A binder for this site on an HPr family phosphocarrier protein, from Candidatus Poseidoniia, faces a problem of mixed chemistry. The target's helices and adjoining loops place small nonpolar patches among acidic, basic and amide side chains. Covering the nonpolar groups releases water, but any charge buried along the way needs a partner.

The target sequence is: MAVENLVTVTNPVGLHARPVAQIVELARSLEVVITINKGETVGHGHSTLSMLAMGVVTGDEVVVRATGKDAEIAVQEVLAVLTSREPS

The starting binder, a nanobody, is: QVQLQESGGGLVQAGGSLRLSCAASGTIGGILLMGWYRQAPGKERELVAGIFQYGSTRYADSVKGRFTISRDNAKNTVYLQMNSLKPEDTAVYYCAVREFGKVNPNSVDYYWGQGTQVTVSS

Predicted starting complex, target first:
């Protein structure tokens, strides 16, 4: 199963250490492969370094893509991460 | 350091119900996942049900439609309602919590309960 969604990043920190840790944990906890694309730049959901290196900031548009049994759950949670107004 | 308090296990006849609960205290970061794993003798520990930070739930195929996980965020407590229990559900059930690391925010700390026995007799 493959799921993808285009989203504008509205969380206040972009794709920094905490959002990245959330996505890596999702990839570890679900039967899924997660990728995030900003143009030609790709971040892999199992790789902290690849996602941090993307340089995704608030306001960027990205494509969230997931494949596998848990693809719908994965996309839903990643979209929430990227659009969360984090209650900190 | 996170402390987990589990309750609700026991012996029940096939077709019966049990409700497990697990309260987490001492949390210092965001809770990423709360849920239940189980391990039967001679088998690997498997995820039964989990609730992720933003409310998505995942169930093992073998329990789908029979088990319901829910969460009370104010109490950091997760509940597993187990209906239509089968002998195959017999296992030790472990509460699990995953939380951001205290020292390294890129790390995730894993916490496990002591486990509670669920036995389903035919």
């Amino acid at each position: 199963m493959a799921v993808e969604n285009l989203v504008t990043v509205t969380n206040p920190v972009g794709l920094h250490a905490r959002p990245v840790a959330q996505i890596v944990e999702l990839a570890r906890s679900l039967e899924v492969v997660i990728t995030i694309n900003k143009g030609e730049t790709v971040g892999h959901g199992h790789s902290t370094l690849s996602m941090l290196a993307m340089g995704v900031v608030t306001g960027d548009e990205v494509v969230v893509r997931a494949t596998g049994k848990d693809a719908e759950i994965a996309v839903q949670e990643v979209l929430a991460v990227l659009t969360s107004r984090e209650p900190s | 350091q996170v402390q987990l308090q589990e309750s609700g296990g026991g012996l029940v006849q096939a077709g019966g119900s049990l409700r497990l609960s697990c309260a987490a205290s001492g949390t210092i970061g965001g809770i990423l996942l709360m849920g239940w794993y189980r391990q039967a003798p001679g088998k690997e520990r498997e995820l039964v049900a989990g609730i992720f930070q933003y409310g998505s739930t995942r169930y093992a195929d073998s329990v789908k439609g029979r088990f319901t996980i829910s969460r009370d965020n104010a109490k950091n407590t997760v509940y597993l309602q187990m209906n239509s229990l089968k002998p195959e559900d017999t296992a030790v059930y472990y509460c699990a919590v995953r939380e951001f690391g205290k020292v390294n925010p890129n790390s995730v700390d894993y916490y496990w309960g002591q486990g509670t026995q669920v036995t389903v007799s035919s």

Residues are numbered sequentially along each chain, without an antibody numbering scheme. All structures and binding outcomes here are computed predictions, not measurements. Each step alters the template, the best binder so far, and is compared with it.

The first step changes phenylalanine 100 to asparagine in CDR3, where the ring rests against the target's Arg18 and Gln22. The substitution lowers predicted affinity, and the template stands. The variant cannot be placed reliably on the target. A small polar amide is probably a poor cover for the hydrocarbon stems of those long side chains.

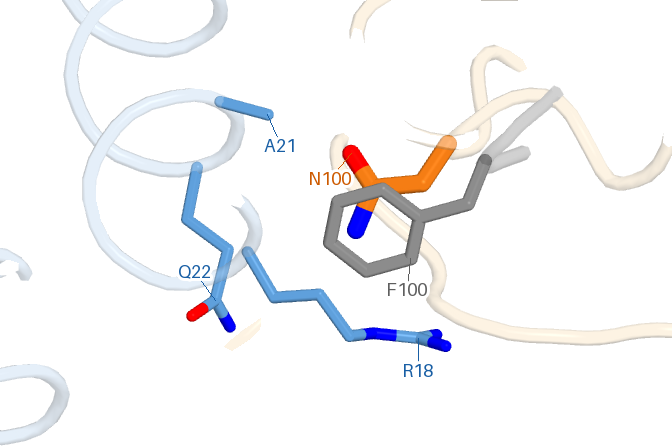
Phenylalanine 100 to asparagine, overlaid on the template's pose near Arg18, Ala21 and Gln22, with the old side chain gray, the new one orange and target residues blue. Each close-up shows one of several predicted models, with close polar atoms joined by dashes; the text goes by what most predictions agree on, which may be fewer bonds.

Further along CDR3, proline 105 to aspartate replaces a residue with no steady target contact. According to the prediction, this makes the binder better at holding the target, and the variant becomes the template. Asp105 forms a backbone hydrogen bond with the target's Arg18. Removing proline's ring may free the loop to make this approach.

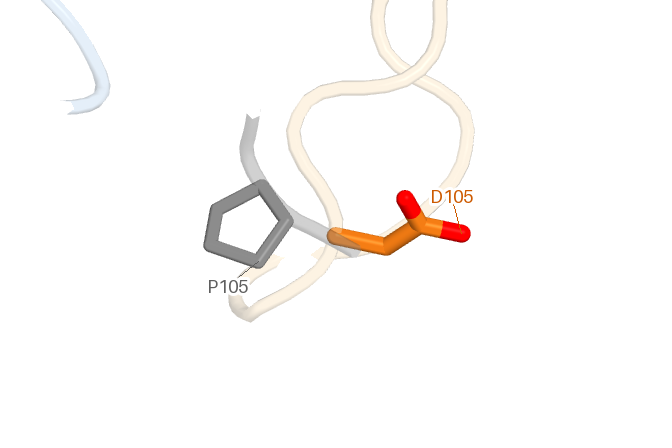
Proline 105 to aspartate, with no target residue near enough to draw.

The next substitution is tyrosine 54 to asparagine in CDR2. The tyrosine lies against the target's Glu77, Ala80, Val81 and Ser84 and makes a backbone hydrogen bond with Glu77. The variant's affinity is estimated to be far below the template's, so tyrosine stays. No dependable pose emerges, plausibly because asparagine is too short and polar to cover the alanine and valine.

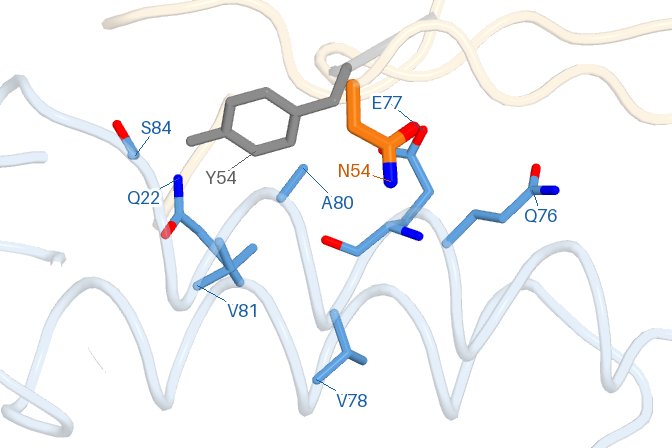
Tyrosine 54 to asparagine, overlaid on the template's pose beside the target's Glu77, Ala80, Val81 and Ser84.

Arginine 58 to lysine is then paired with phenylalanine 100 to leucine. In CDR2, Arg58 forms salt bridges with the target's Glu31 and Asp70, touches Ile73 and sits near the like charge of Lys69; Phe100 touches the target's Arg18, Ala21 and Gln22. After these substitutions, predicted affinity is much higher, and both are carried forward. Lys58 keeps the salt bridges without the close approach to Lys69, while Leu100 meets the target's Arg18, Gln22 and Ser88. The backbone bond to Arg18 passes from the binder's Asp105 to Gly101. Reduced repulsion and a better nonpolar fit are both possible, but their shares cannot be separated.

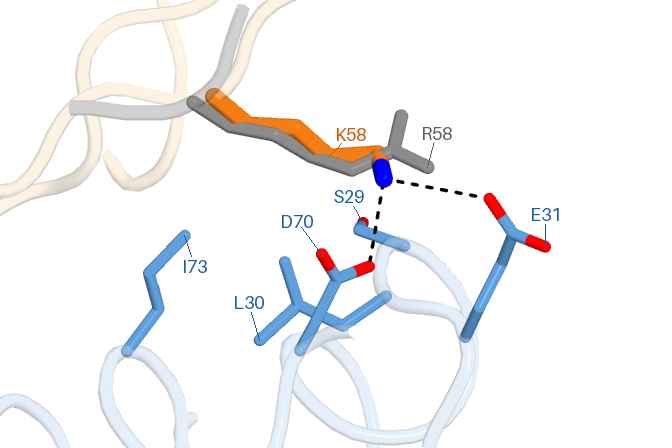
Arginine 58 to lysine, with the target's Glu31, Asp70 and Ile73.

Glutamine 53 to arginine alters a CDR2 residue that hydrogen bonds to the target's Gln22. This raises predicted affinity, and Arg53 joins the template. The hydrogen bond survives, and the binder's Phe52 gains contact with the target's Ile73. Positive charge may suit a neighborhood containing the target's Glu77 and Glu86, although no new salt bridge appears.

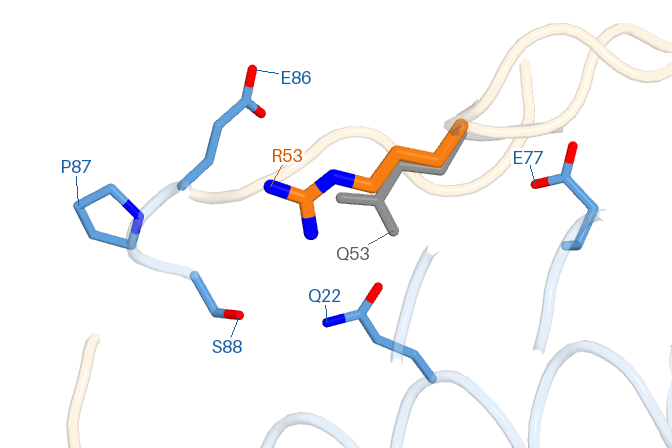
Glutamine 53 to arginine, with the target's Gln22, Glu77 and Glu86.

In CDR3, valine 108 to alanine trims a side chain that leans on the target's Glu25. The prediction makes this binder much worse at holding the target, and valine is retained. Alanine has no lasting contact. The binder's Leu32 and Arg53 also lose the target's Gln22, and Phe52 loses Ser29, although Tyr54 gains a hydrogen bond to Gln22. Valine's branched side chain may therefore help seat the other loops.

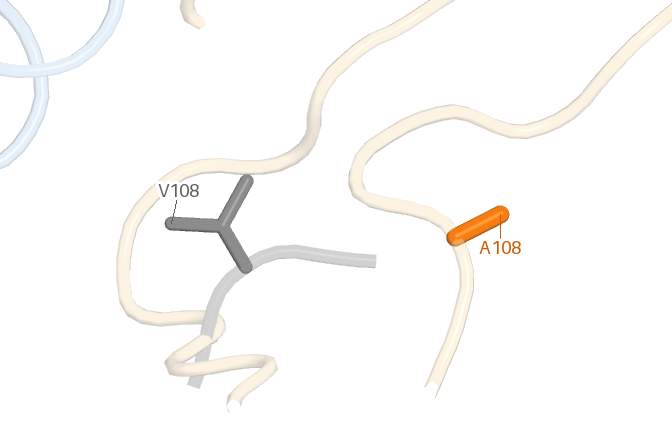
Valine 108 to alanine, with the old binder overlaid on the new pose and no target residue near enough to draw.

Tyrosine 54 to lysine puts a flexible cation where the ring spans the target's Glu77, Ala80, Val81 and Ser84. Estimated affinity is far lower than the template's, and the substitution is dropped. The binding pose is uncertain. Lysine could in principle pair with the glutamate, but its narrow chain probably cannot replace a broad aromatic face.

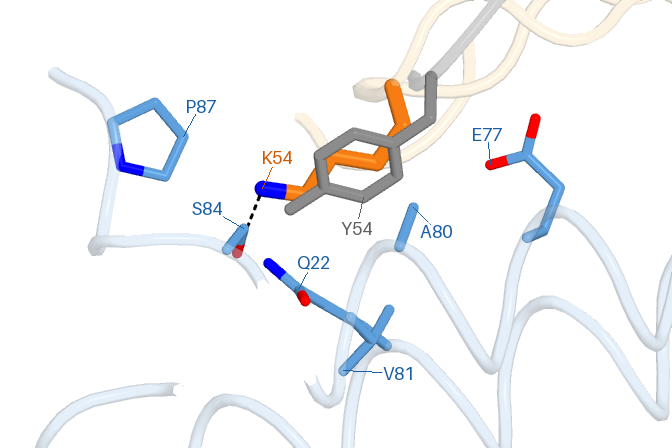
Tyrosine 54 to lysine, with the target's Glu77, Ala80, Val81 and Ser84.

The following step combines tyrosine 54 to arginine, at that same patch, with asparagine 106 to glutamine, at a CDR3 position touching the target's Ala17. With both in place, predicted affinity is much lower, and neither is kept. Arg54 holds the target's Glu77 and Ala80 but gives up Val81 and Ser84, while Gln106 touches the target's Thr48 instead of Ala17. The binder's Gly55 also loses its backbone bond to Glu77. Either substitution could contribute to the decline.

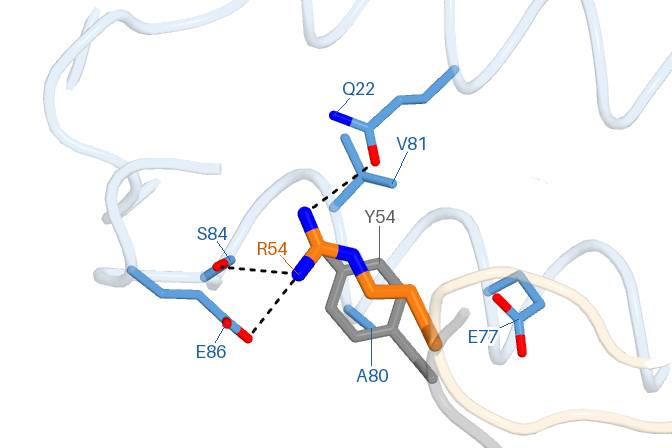
Tyrosine 54 to arginine, with the target's Glu77, Ala80, Val81 and Glu86.

In CDR1, leucine 32 to phenylalanine enlarges a residue lying against the target's Gln22 and Glu25. The change reduces predicted affinity, so the template keeps leucine. Phe32 preserves those contacts and reaches the target's Leu26, but the binder's Arg53 now lies near the target's Arg18. That repulsion may outweigh the added contact: touching more of the target is not necessarily a gain.

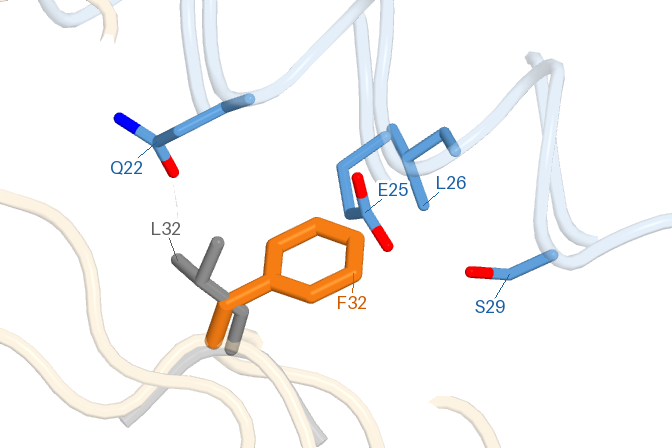
Leucine 32 to phenylalanine, with the target's Gln22, Glu25, Leu26 and Ser29.

Tyrosine 54 to tryptophan comes together with tyrosine 110 to lysine. Tyr54 covers the target's Ala80 and Val81 patch, while Tyr110, in CDR3, hydrogen bonds to the target's Glu25 and Arg28. The pair is predicted to leave the binder much worse at holding the target and is discarded. No reliable pose is found. Tryptophan may be too bulky, or lysine may be repelled by Arg28; this step cannot distinguish them.

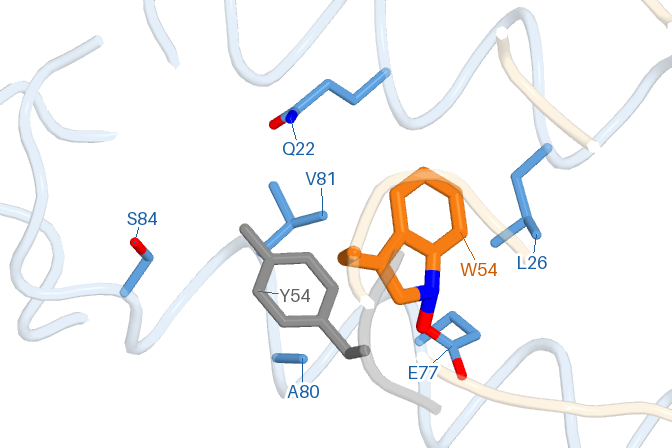
Tyrosine 54 to tryptophan, with the target's Leu26, Glu77, Ala80 and Val81.

Asparagine 106 to lysine lengthens and charges the residue touching the target's Ala17. The variant's estimated affinity falls far short of the template's, and asparagine remains. Lys106 finds no steady partner and the binder shifts, with Leu32 and Arg53 losing the target's Gln22 and Phe52 losing Ser29. A longer side chain may fit poorly here, particularly a positive one in a loop that approaches the target's Arg18.

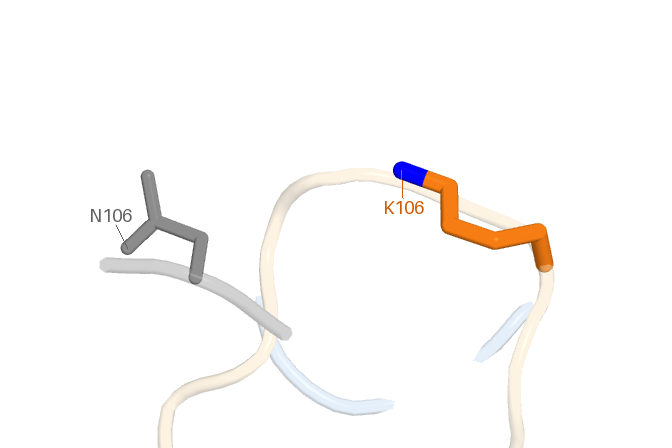
Asparagine 106 to lysine, with the old binder overlaid on the new pose and no target residue near enough to draw.

Serine 56 to lysine replaces a CDR2 residue that hydrogen bonds to the target's Glu77 through both side chain and backbone. Afterward, predicted affinity is much lower, and serine is kept. The variant has no well-defined pose. Although the charges are complementary, lysine probably cannot fit where a short hydroxyl group reaches the glutamate.

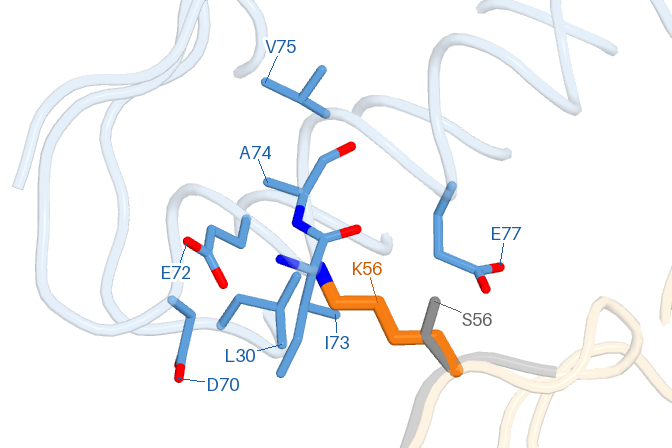
Serine 56 to lysine, overlaid on the template's pose near the target's Asp70, Ile73 and Glu77.

Next come arginine 53 to leucine and tyrosine 54 to glycine, replacing the partner of the target's Gln22 and the ring over its Ala80 and Val81. Together they sharply lower predicted affinity, leaving the template unchanged. Leu53 only grazes the target's Gln22 and Glu77, and Gly54 retains just the backbone bond to Glu77. That bond evidently cannot make up for the combined loss of side-chain contacts.

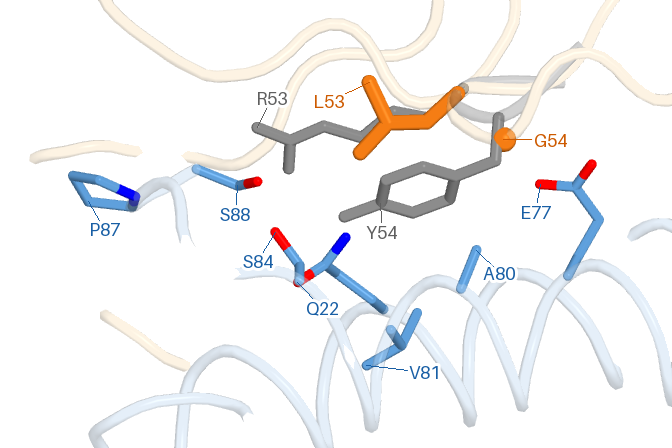
Arginine 53 to leucine and tyrosine 54 to glycine, with the target's Gln22, Glu77, Ala80 and Val81.

Leucine 33 to phenylalanine accompanies tyrosine 110 to glutamine. Leu33, in CDR1, has no regular target contact, whereas Tyr110 hydrogen bonds to the target's Glu25 and Arg28. According to the prediction, this binder holds the target better, and it becomes the template. Neither new residue touches the target steadily. The binder's Ser56 gains the target's Ile73, but Phe52 and Arg98 lose Ser29, and Arg98 comes near the target's Arg28. These contacts do not explain the gain, and neither substitution can be credited alone.

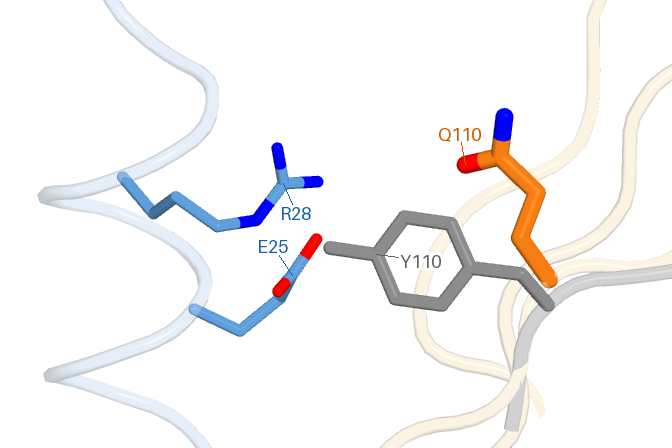
Tyrosine 110 to glutamine, with the target's Glu25 and Arg28.

Tyrosine 54 to asparagine returns, now with arginine 98 to asparagine. Tyr54 still covers its nonpolar patch, and Arg98, in CDR3, forms a salt bridge with the target's Glu25 while lying near Arg28. Affinity is estimated to be far below the template's, and both are set aside. The pose is unresolved. Since Asn54 alone was already damaging, this says little about position 98.

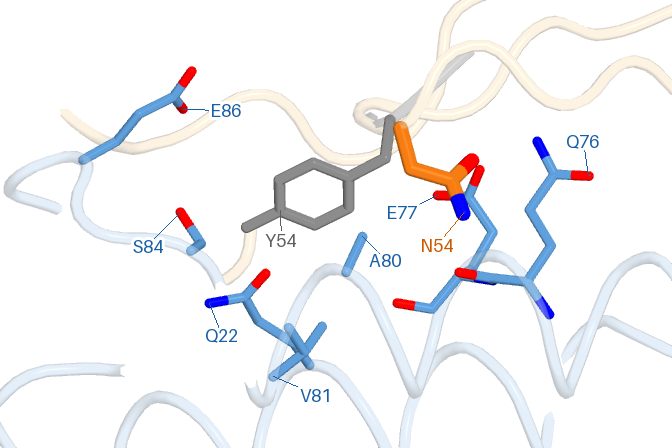
Tyrosine 54 to asparagine, overlaid on the template's pose near the target's Glu77, Ala80, Val81 and Ser84.

Another step joins leucine 32 to lysine with lysine 102 to asparagine. Leu32 touches the target's Gln22 and Glu25, and Lys102, in CDR3, makes a backbone hydrogen bond with the target's Arg18. After the exchange, predicted affinity is much lower, so the template stands. Lys32 touches only Gln22, forming no salt bridge with Glu25, and Asn102 has no stable contact. The binder's Arg53 and Asn106 lose their hydrogen bonds to Gln22 and Arg18, respectively. Leu100 gains the target's Ala21 and Gln22, apparently too little to compensate.

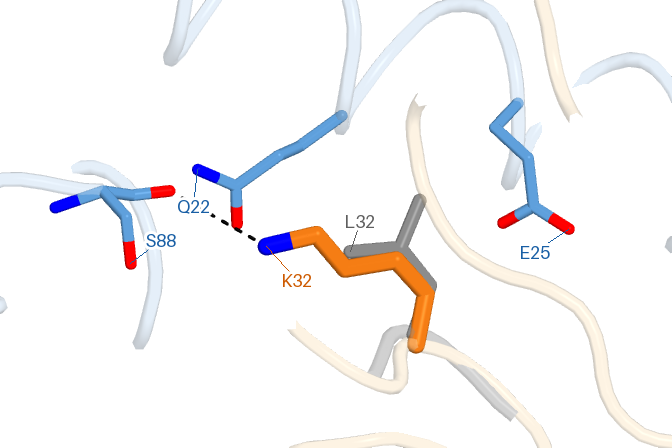
Leucine 32 to lysine, with the target's Gln22, Glu25 and Ser88.

Tyrosine 54 to arginine is now made alone, again replacing the ring against the target's Glu77, Ala80, Val81 and Ser84. It greatly lowers predicted affinity, and tyrosine stays. Arg54 gains a hydrogen bond to the target's Gln22 and a salt bridge with Glu86, but loses Val81 and Ser84. The binder's Arg53 also loses Gln22, and Ser56 loses Ile73. New polar contacts seem a poor exchange for the ring's close fit.

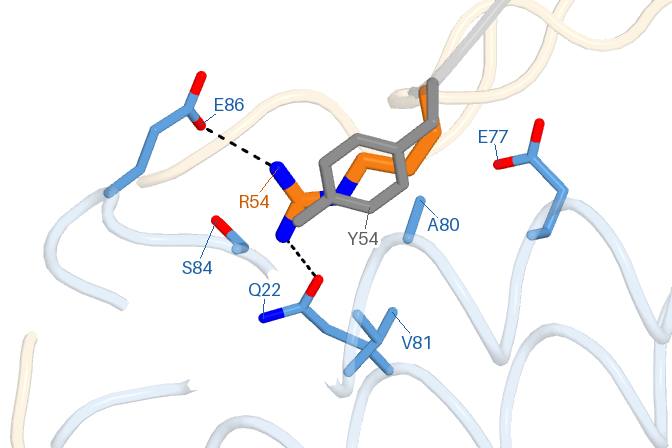
Tyrosine 54 to arginine, with the target's Gln22, Glu77, Val81 and Glu86.

The best design carries Phe33, Arg53, Lys58, Leu100, Asp105 and Gln110. Its interface is modelled with confidence, and its predicted affinity is far above that of the starting binder.

Its sequence is: QVQLQESGGGLVQAGGSLRLSCAASGTIGGILFMGWYRQAPGKERELVAGIFRYGSTKYADSVKGRFTISRDNAKNTVYLQMNSLKPEDTAVYYCAVRELGKVNDNSVDQYWGQGTQVTVSS

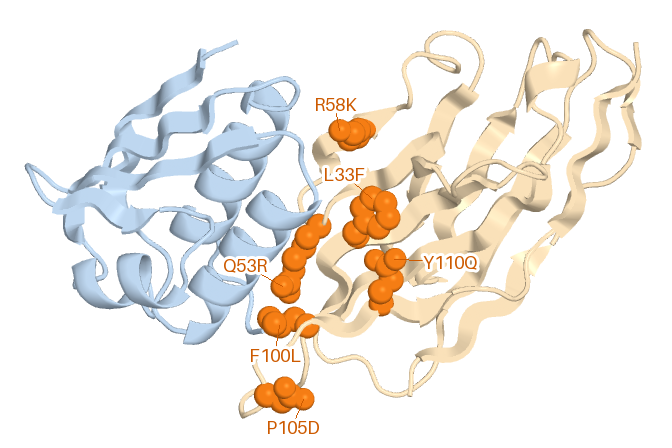
The final complex, with the target pale blue, the binder pale orange and side chains that differ from the start as orange spheres.

For this target, the predictions favor a closely fitted CDR2. Tyr54 covers the target's Ala80 and Val81, Phe52 meets its Leu26, Leu30 and Ile73, and the small Ser56 bonds to its Glu77. Arg53 supplies a hydrogen bond to the target's Gln22. Charges are best placed where they have partners, as with the binder's Lys58 beside Glu31 and Asp70, Asp61 beside Lys69, and Arg98 beside Glu25.

Elsewhere, the predictions favor medium-sized aliphatic side chains at binder positions 32 and 108, against the target's Glu25, and a nonpolar one at 100, against its Arg18. The CDR3 backbone should remain able to bond to Arg18, with aspartate preferred to proline at 105 and a compact asparagine at 106. They disfavor replacing Tyr54, shrinking Val108, enlarging Leu32, or putting lysine at 56 or 106. Even on this acid-rich surface, positive charge appears useful only where the side chain also fits.